The target is a FeoA-like domain-containing ferrous iron transporter protein from Chloroflexota: MIPVAVMNLSMAASGEKVRMVSIQGGHELRKRLADLGLNIGEEVYVIQVACDGPMLLGVKDSRLAIGRGMAHKIMVEPA

The starting binder is a nanobody (VHH): EVKLVESGGGLVQPGGSLRLSCAASGFTFSNYIMGWYRQTPGKQRDLVADILSGGAIKYGDSVKGRFTISRDNTKNTVYLQMNSLKPEDTAVYYCARIDLSSSGLRPYWGQGTQVTVSS

This is the structural model for those sequences.
């Protein structure tokens, strides 16, 4: 059964608010992302999506540019 | 082209202070996590501190309470104020822009600046 509306962060559009569901990667990657505020359950606002560049996210009070490949590893749901 | 230029390194006595600066260009500074790492020969590069554009900070355990990271988003500069320096702090200090790419966390490094703490 596939959860409704779970998608890769790379597929989110500008202006969407999403919640992190899972991170596809090893323990060290997850730890490093958590240190930066990208935790499971965290709400993330998609500020800007560029076709040939990184996505720009809002995480709490910070802006965070994330590469499209990394965004593909982060699963999200509508918040 | 992304460019990170560190300055402020040098020789200092134990207990002394030093302030490092890193001038950044070639990218939108306020969109990125900036940090300082350090490396001694033969060792892995260790996180000293990082700082998000909104000011959230994480320090490495060995420097917490002695070092202060800050950034000026209007001048595209990140700073590291190092107080109560110990010989163990001797290392090459690297400014980094921390990219979140398909290969994981990928710091883009400056050339580094040597900090030497000895009597």
């Amino acid at each position: 059964m596939i959860p409704v509306a779970v998608m890769n962060l790379s597929m989110a559009a500008s202006g969407e608010k999403v919640r992190m569901v899972s991170i596809q990667g090893g323990h060290e990657l997850r730890k490093r992302l958590a240190d930066l505020g990208l935790n499971i359950g965290e709400e993330v606002y998609v500020i800007q999506v560029a076709c040939d560049g990184p996505m720009l996210l809002g995480v709490k009070d910070s802006r965070l540019a994330i590469g499209r490949g990394m965004a593909h590893k982060i699963m999200v749901e509508p918040a | 082209e992304v460019k990170l230029v560190e300055s402020g390194g040098g020789l200092v006595q134990p207990g002394g202070s030093l302030r490092l600066s890193c001038a950044a260009s070639g990218f939108t500074f306020s969109n990125y996590i900036m940090g300082w790492y350090r490396q001694t020969p033969g060792k892995q590069r260790d996180l000293v501190a990082d700082i998000l554009s909104g000011g959230a900070i994480k320090y490495g355990d060995s420097v917490k309470g002695r070092f202060t990271i800050s950034r000026d988003n209007t001048k595209n500069t990140v700073y590291l104020q190092m107080n109560s320096l110990k010989p163990e702090d001797t290392a090459v200090y690297y400014c980094a822009r921390i990219d979140l790419s398909s290969s994981g966390l990928r710091p883009y490094w400056g050339q580094g600046t040597q900090v030497t703490v000895s009597s």

The site on the target spans a helix bearing R32, L33, D35 and L36, a strand running from S62 to I66, and their surroundings, including a second helix with M70 and K73. Numbering is sequential along each chain, with no antibody scheme. All structures and outcomes here are computed predictions, untested at the bench. Each mutant is compared with its parent, the best design so far.

## Mutant 1: S101->T

The starting binder cannot be placed reliably on the target, so the contacts of S101, in CDR3, are unknown. Is S101->T expected to increase affinity?

Prediction: No, a decrease is expected. The mutant cannot be placed either, leaving no structural explanation. We keep serine.

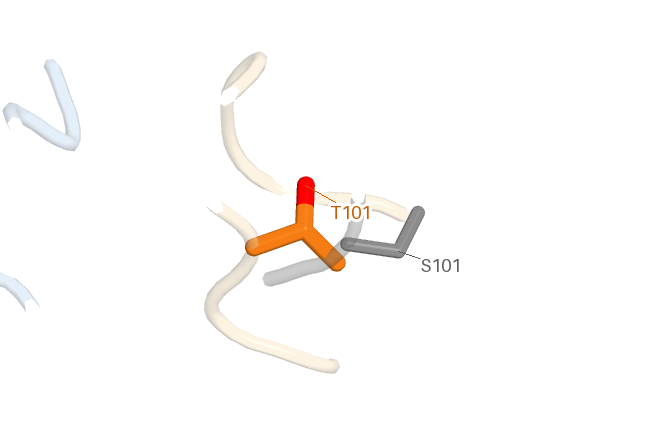
S101->T, with the old side chain gray and the new one orange; target residues, blue in close-ups, are too distant to appear here. The close-ups each come from a single predicted structure, whose polar contacts are dashed; some don't hold up in repeat predictions, and the text doesn't count them.

## Mutant 2: D50->Q

The contacts of D50, in CDR2, are likewise unknown. If we make the swap D50->Q, does the binder hold on any differently?

Prediction: Yes, it should hold on better, and this becomes the parent. The complex can now be modelled with confidence, yet Q50 only grazes target L36, too little to explain the gain. Removing a negative charge near that leucine may help.

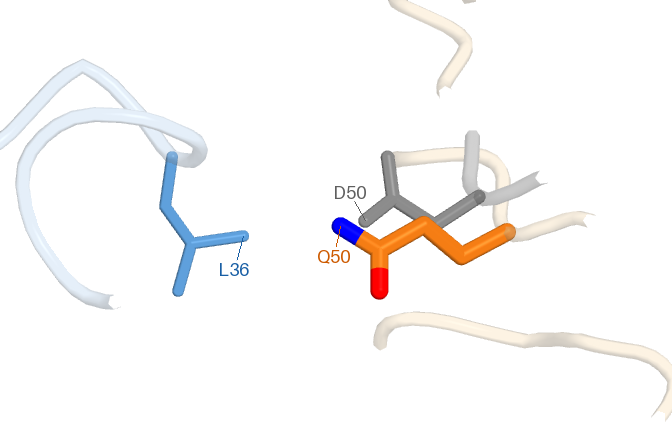
D50->Q beside target L36.

## Mutant 3: L100->V

In CDR3, L100 rests against target L36 and I66, and its backbone hydrogen-bonds to that of target G67. Does binding survive L100->V intact?

Prediction: Yes, modelled binding is about the same. Valine keeps the hydrogen bond and the I66 contact while trading target L36 for M70, apparently an even exchange. The parent stays.

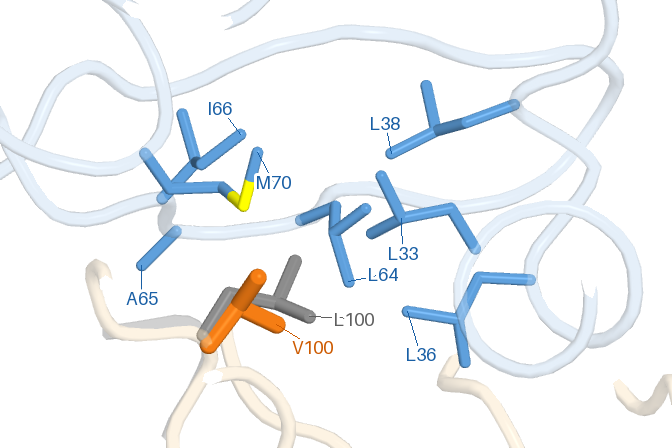
L100->V among target L36, L64, I66 and M70.

## Mutant 4: N31->S

N31, in CDR1, touches target L56, hydrogen-bonds to target R63, and pairs backbone to backbone with target A65. Does N31->S weaken the interaction?

Prediction: Yes, the computed interaction is far weaker, and the binder's position becomes uncertain. Serine is probably too short to reproduce the side-chain contacts of asparagine, which we retain.

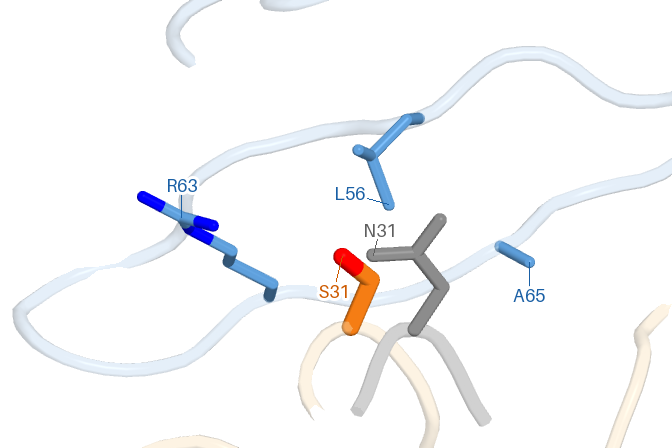
N31->S with target L56, R63 and A65.

## Mutant 5: I33->L

Also in CDR1, I33 lies against target L36 and L64. Is I33->L expected to raise affinity?

Prediction: Yes, a large increase is expected, and the swap carries forward. The binder's L33 touches only target L36, while its L100 now reaches target L64. Since the two side chains are isomers, shape is the likely cause: moving the branch away from the backbone may let the surfaces settle together.

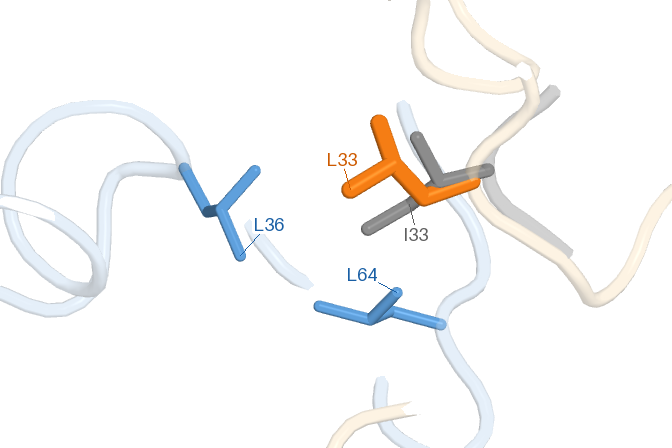
I33->L against target L36 and L64.

## Mutant 6: S53->Q

S53, in CDR2, hydrogen-bonds to the backbone of target R63. With S53->Q, does the binder's grip change?

Prediction: Yes, it is predicted to lose much of its hold, and no dependable pose emerges. A longer polar side chain may forfeit serine's bond without finding another partner. The parent stands.

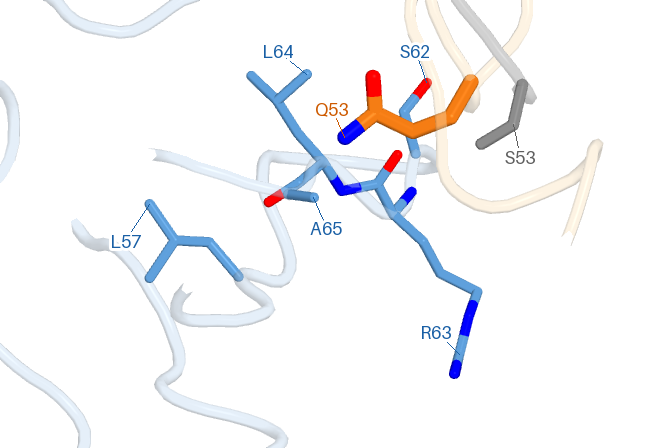
S53->Q laid onto the parent's pose, near target S62, R63 and L64.

## Mutant 7: G54->S

Next along CDR2, the backbone of G54 hydrogen-bonds to target S62. Does binding come through G54->S intact?

Prediction: No, modelled binding weakens sharply, with no trustworthy placement. The loop may need a backbone conformation or a close approach that glycine permits by having no side chain. Glycine stays.

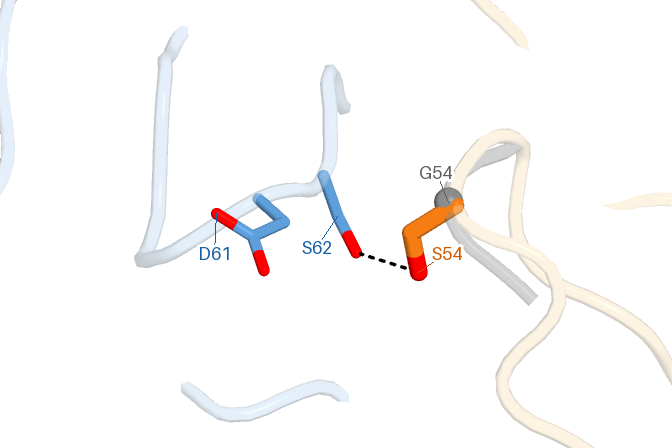
G54->S near target D61 and S62.

## Mutant 8: L100->V

In the present parent, L100 contacts target L64 as well as L36 and I66, and retains its backbone bond to target G67. Does L100->V weaken the interaction in this setting?

Prediction: No, the computed interaction is essentially unaffected. Valine keeps the bond and touches target L64, I66 and M70, while binder L52 slips off target L64. This patch seems to accept either aliphatic residue. We continue with leucine.

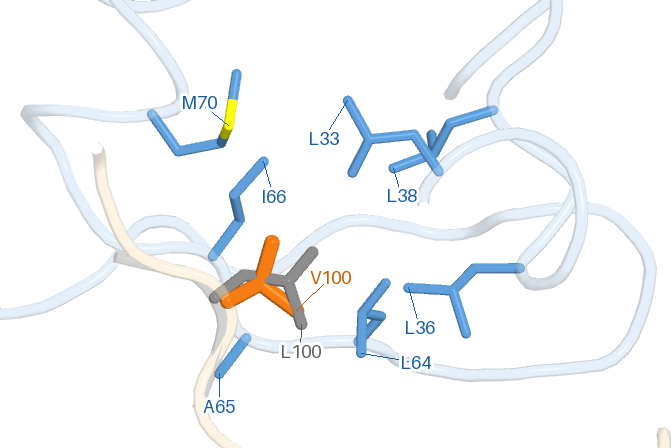
L100->V surrounded by target L36, L64, I66 and M70.

## Mutant 9: L52->N

L52, in CDR2, nestles against target L36, S62 and L64. Should we expect higher affinity from L52->N?

Prediction: No, a large decrease is expected, and the binding geometry is unresolved. Asparagine is close to leucine in size, so its polarity beside two target leucines is the likely problem. The parent is unchanged.

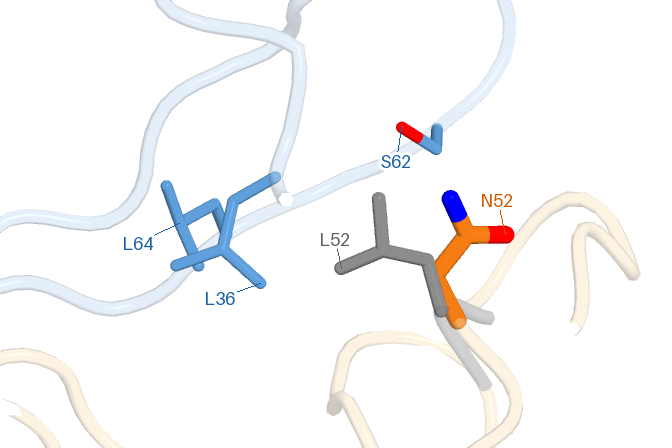
L52->N with target L36, S62 and L64.

## Mutant 10: K58->R

K58, in CDR2, leans on target D35 and forms a salt bridge with it. Does the binder hold on differently after K58->R?

Prediction: Yes, its predicted hold loosens. Arginine preserves both interactions with D35 but brings its positive charge near target R32, and binder L52 loses touch with target L64. Repulsion between the arginines plausibly explains the cost. Lysine remains.

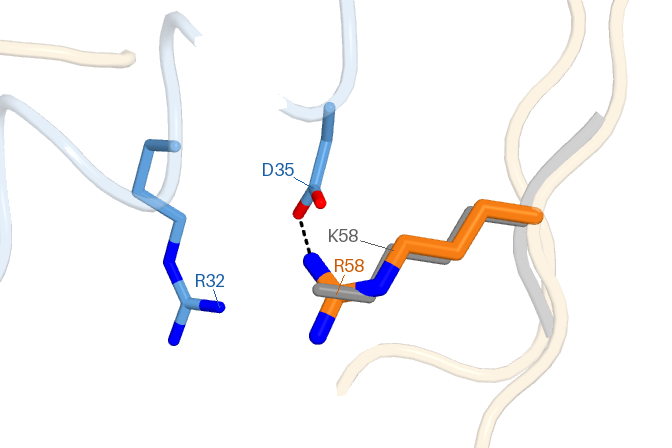
K58->R near target R32 and D35.

## Mutant 11: N31->S

With leucine now at binder position 33, N31 still touches target L56 and bonds to target R63 and A65. Does binding survive N31->S in this parent?

Prediction: No, computed binding again falls steeply, and the pose is in doubt. The improvement two residues away apparently cannot compensate for losing asparagine, so we keep it.

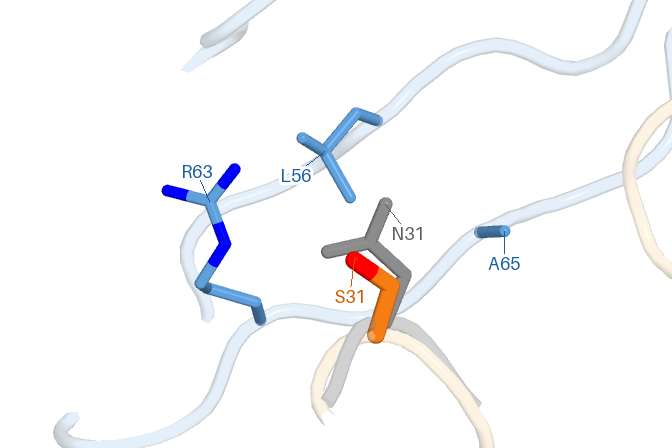
N31->S laid onto the parent's pose, beside target L56, R63 and A65.

## Mutant 12: G54->N

We return to G54 and its backbone hydrogen bond to target S62. Does G54->N weaken the interaction?

Prediction: Yes, the modelled interaction weakens greatly. Asparagine presses against target D61 and S62, but the hydrogen bond is gone, and binder L52 leaves target S62 and L64. Together with the serine result, this suggests that a side chain here disturbs the loop's fit. We set the swap aside.

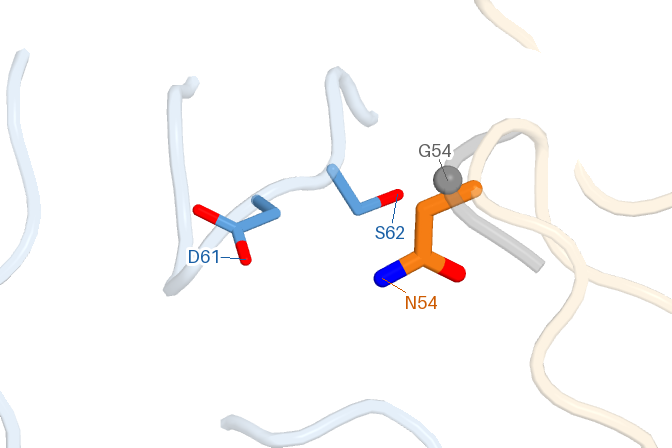
G54->N beside target D61 and S62.

## Mutant 13: S53->L

The parent's S53 still makes its hydrogen bond to the backbone of target R63. Is S53->L expected to increase affinity?

Prediction: Yes, an increase is expected, giving us a new parent. Leucine gives up that bond, tucks among target L36, G37, L38, V59 and L64, and forms a backbone-to-backbone hydrogen bond with L36. It probably fills a hydrophobic pocket that serine is too small for and glutamine too polar for.

The rest of the interface shifts too. Binder L33 meets target L64, binder Q50 settles onto target L36, and the backbone of binder L105 bonds to target R32. Meanwhile, binder L52 leaves target S62 and L64, and binder K58 keeps only its salt bridge with target D35.

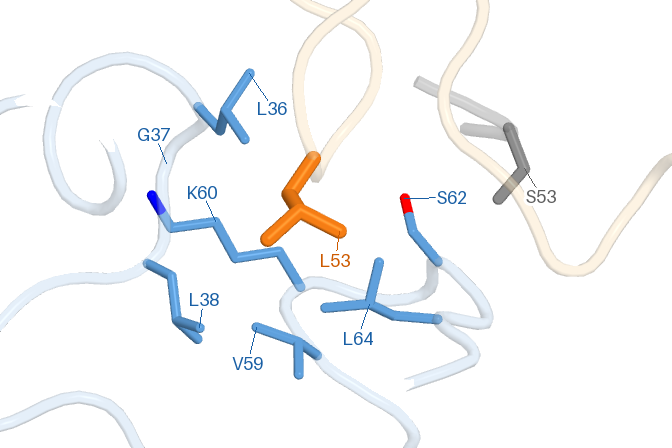
S53->L, with the parent laid onto the new pose, among target L36, G37, L38, V59 and L64.

## Mutant 14: L100->N

L100 now sits against target L64 and I66, its backbone still bonded to target G67. If we introduce L100->N, is the binder's hold any different?

Prediction: Yes, it is expected to be far weaker, and the complex has no reliable arrangement. Since valine is tolerated in earlier parents, hydrophobic character seems to matter more here than exact size. Leucine stays.

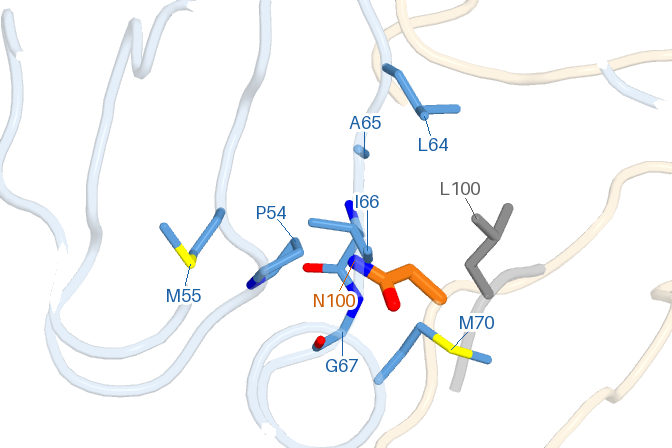
L100->N laid onto the parent's pose, near target L64, I66, G67 and M70.

## Mutant 15: L52->D

In this parent, L52 touches only target L36. Does binding survive L52->D intact?

Prediction: No, predicted binding drops heavily, and the binder has no clear placement. As with asparagine, a polar group probably sits poorly against the target's leucine, and shielding a charge from water is generally costly. We keep the parent.

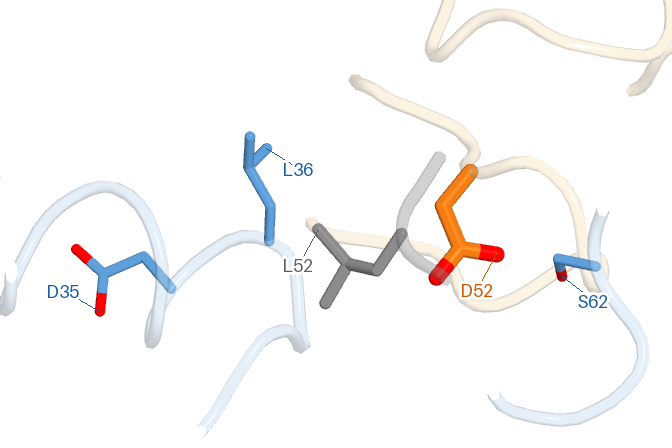
L52->D laid onto the parent's pose, near target D35, L36 and S62.

## Mutant 16: L53->N

L53 contacts target L36, G37, L38, V59 and L64, with a backbone bond to L36. Does L53->N weaken the interaction?

Prediction: Yes, the computed loss is large, so leucine remains. Asparagine makes only a backbone hydrogen bond to target S62. Binder L52 moves from target L36 back to S62 and L64, binder L33 and Q50 lose their packing against target L64 and L36 respectively, and binder K58 approaches the like-charged target R32. As with glutamine, an amide appears ill suited to the hydrophobic pocket.

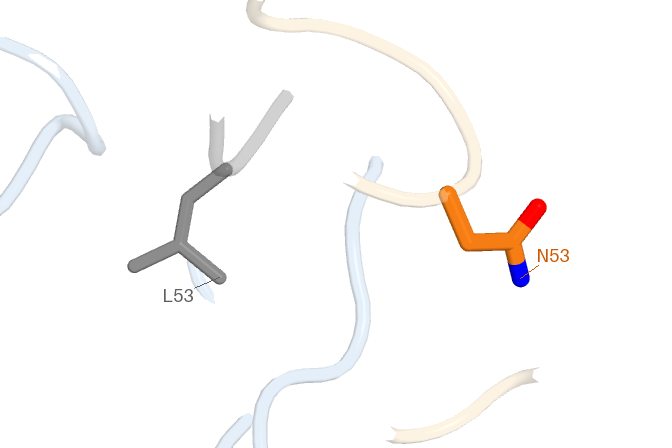
L53->N, with the parent laid onto the new pose and no target residue near enough to draw.

## What the target wants

The best design combines D50->Q, I33->L and S53->L, and is predicted to bind far better than the start, through a confidently modelled interface: EVKLVESGGGLVQPGGSLRLSCAASGFTFSNYLMGWYRQTPGKQRDLVAQILLGGAIKYGDSVKGRFTISRDNTKNTVYLQMNSLKPEDTAVYYCARIDLSSSGLRPYWGQGTQVTVSS

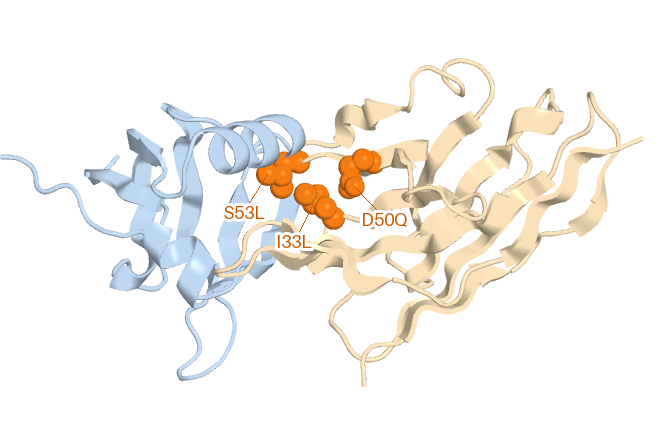
The final complex, with the target pale blue, the binder pale orange, and the side chains changed by I33->L, D50->Q and S53->L as orange spheres.

The predictions favor a binder that covers the target's hydrophobic patch around L36, L64 and I66 with aliphatic side chains. That means leucine at binder positions 33, 52, 53 and 100, with valine comparable at 100 in the parents where it is tried. Neutral glutamine is preferred over aspartate at 50. Binder Y32, S102 and L105 add contacts, though no swap tests their importance.

Around this core, the predictions favor specific polar partners: binder N31 for target R63 and A65, G54 for the backbone bond to target S62, and K58 for the salt bridge to target D35. They argue against polar replacements for the binder's leucines at 52, 53 and 100, serine at 31, a side chain at 54, arginine at 58 and, for reasons the structures leave open, threonine at 101.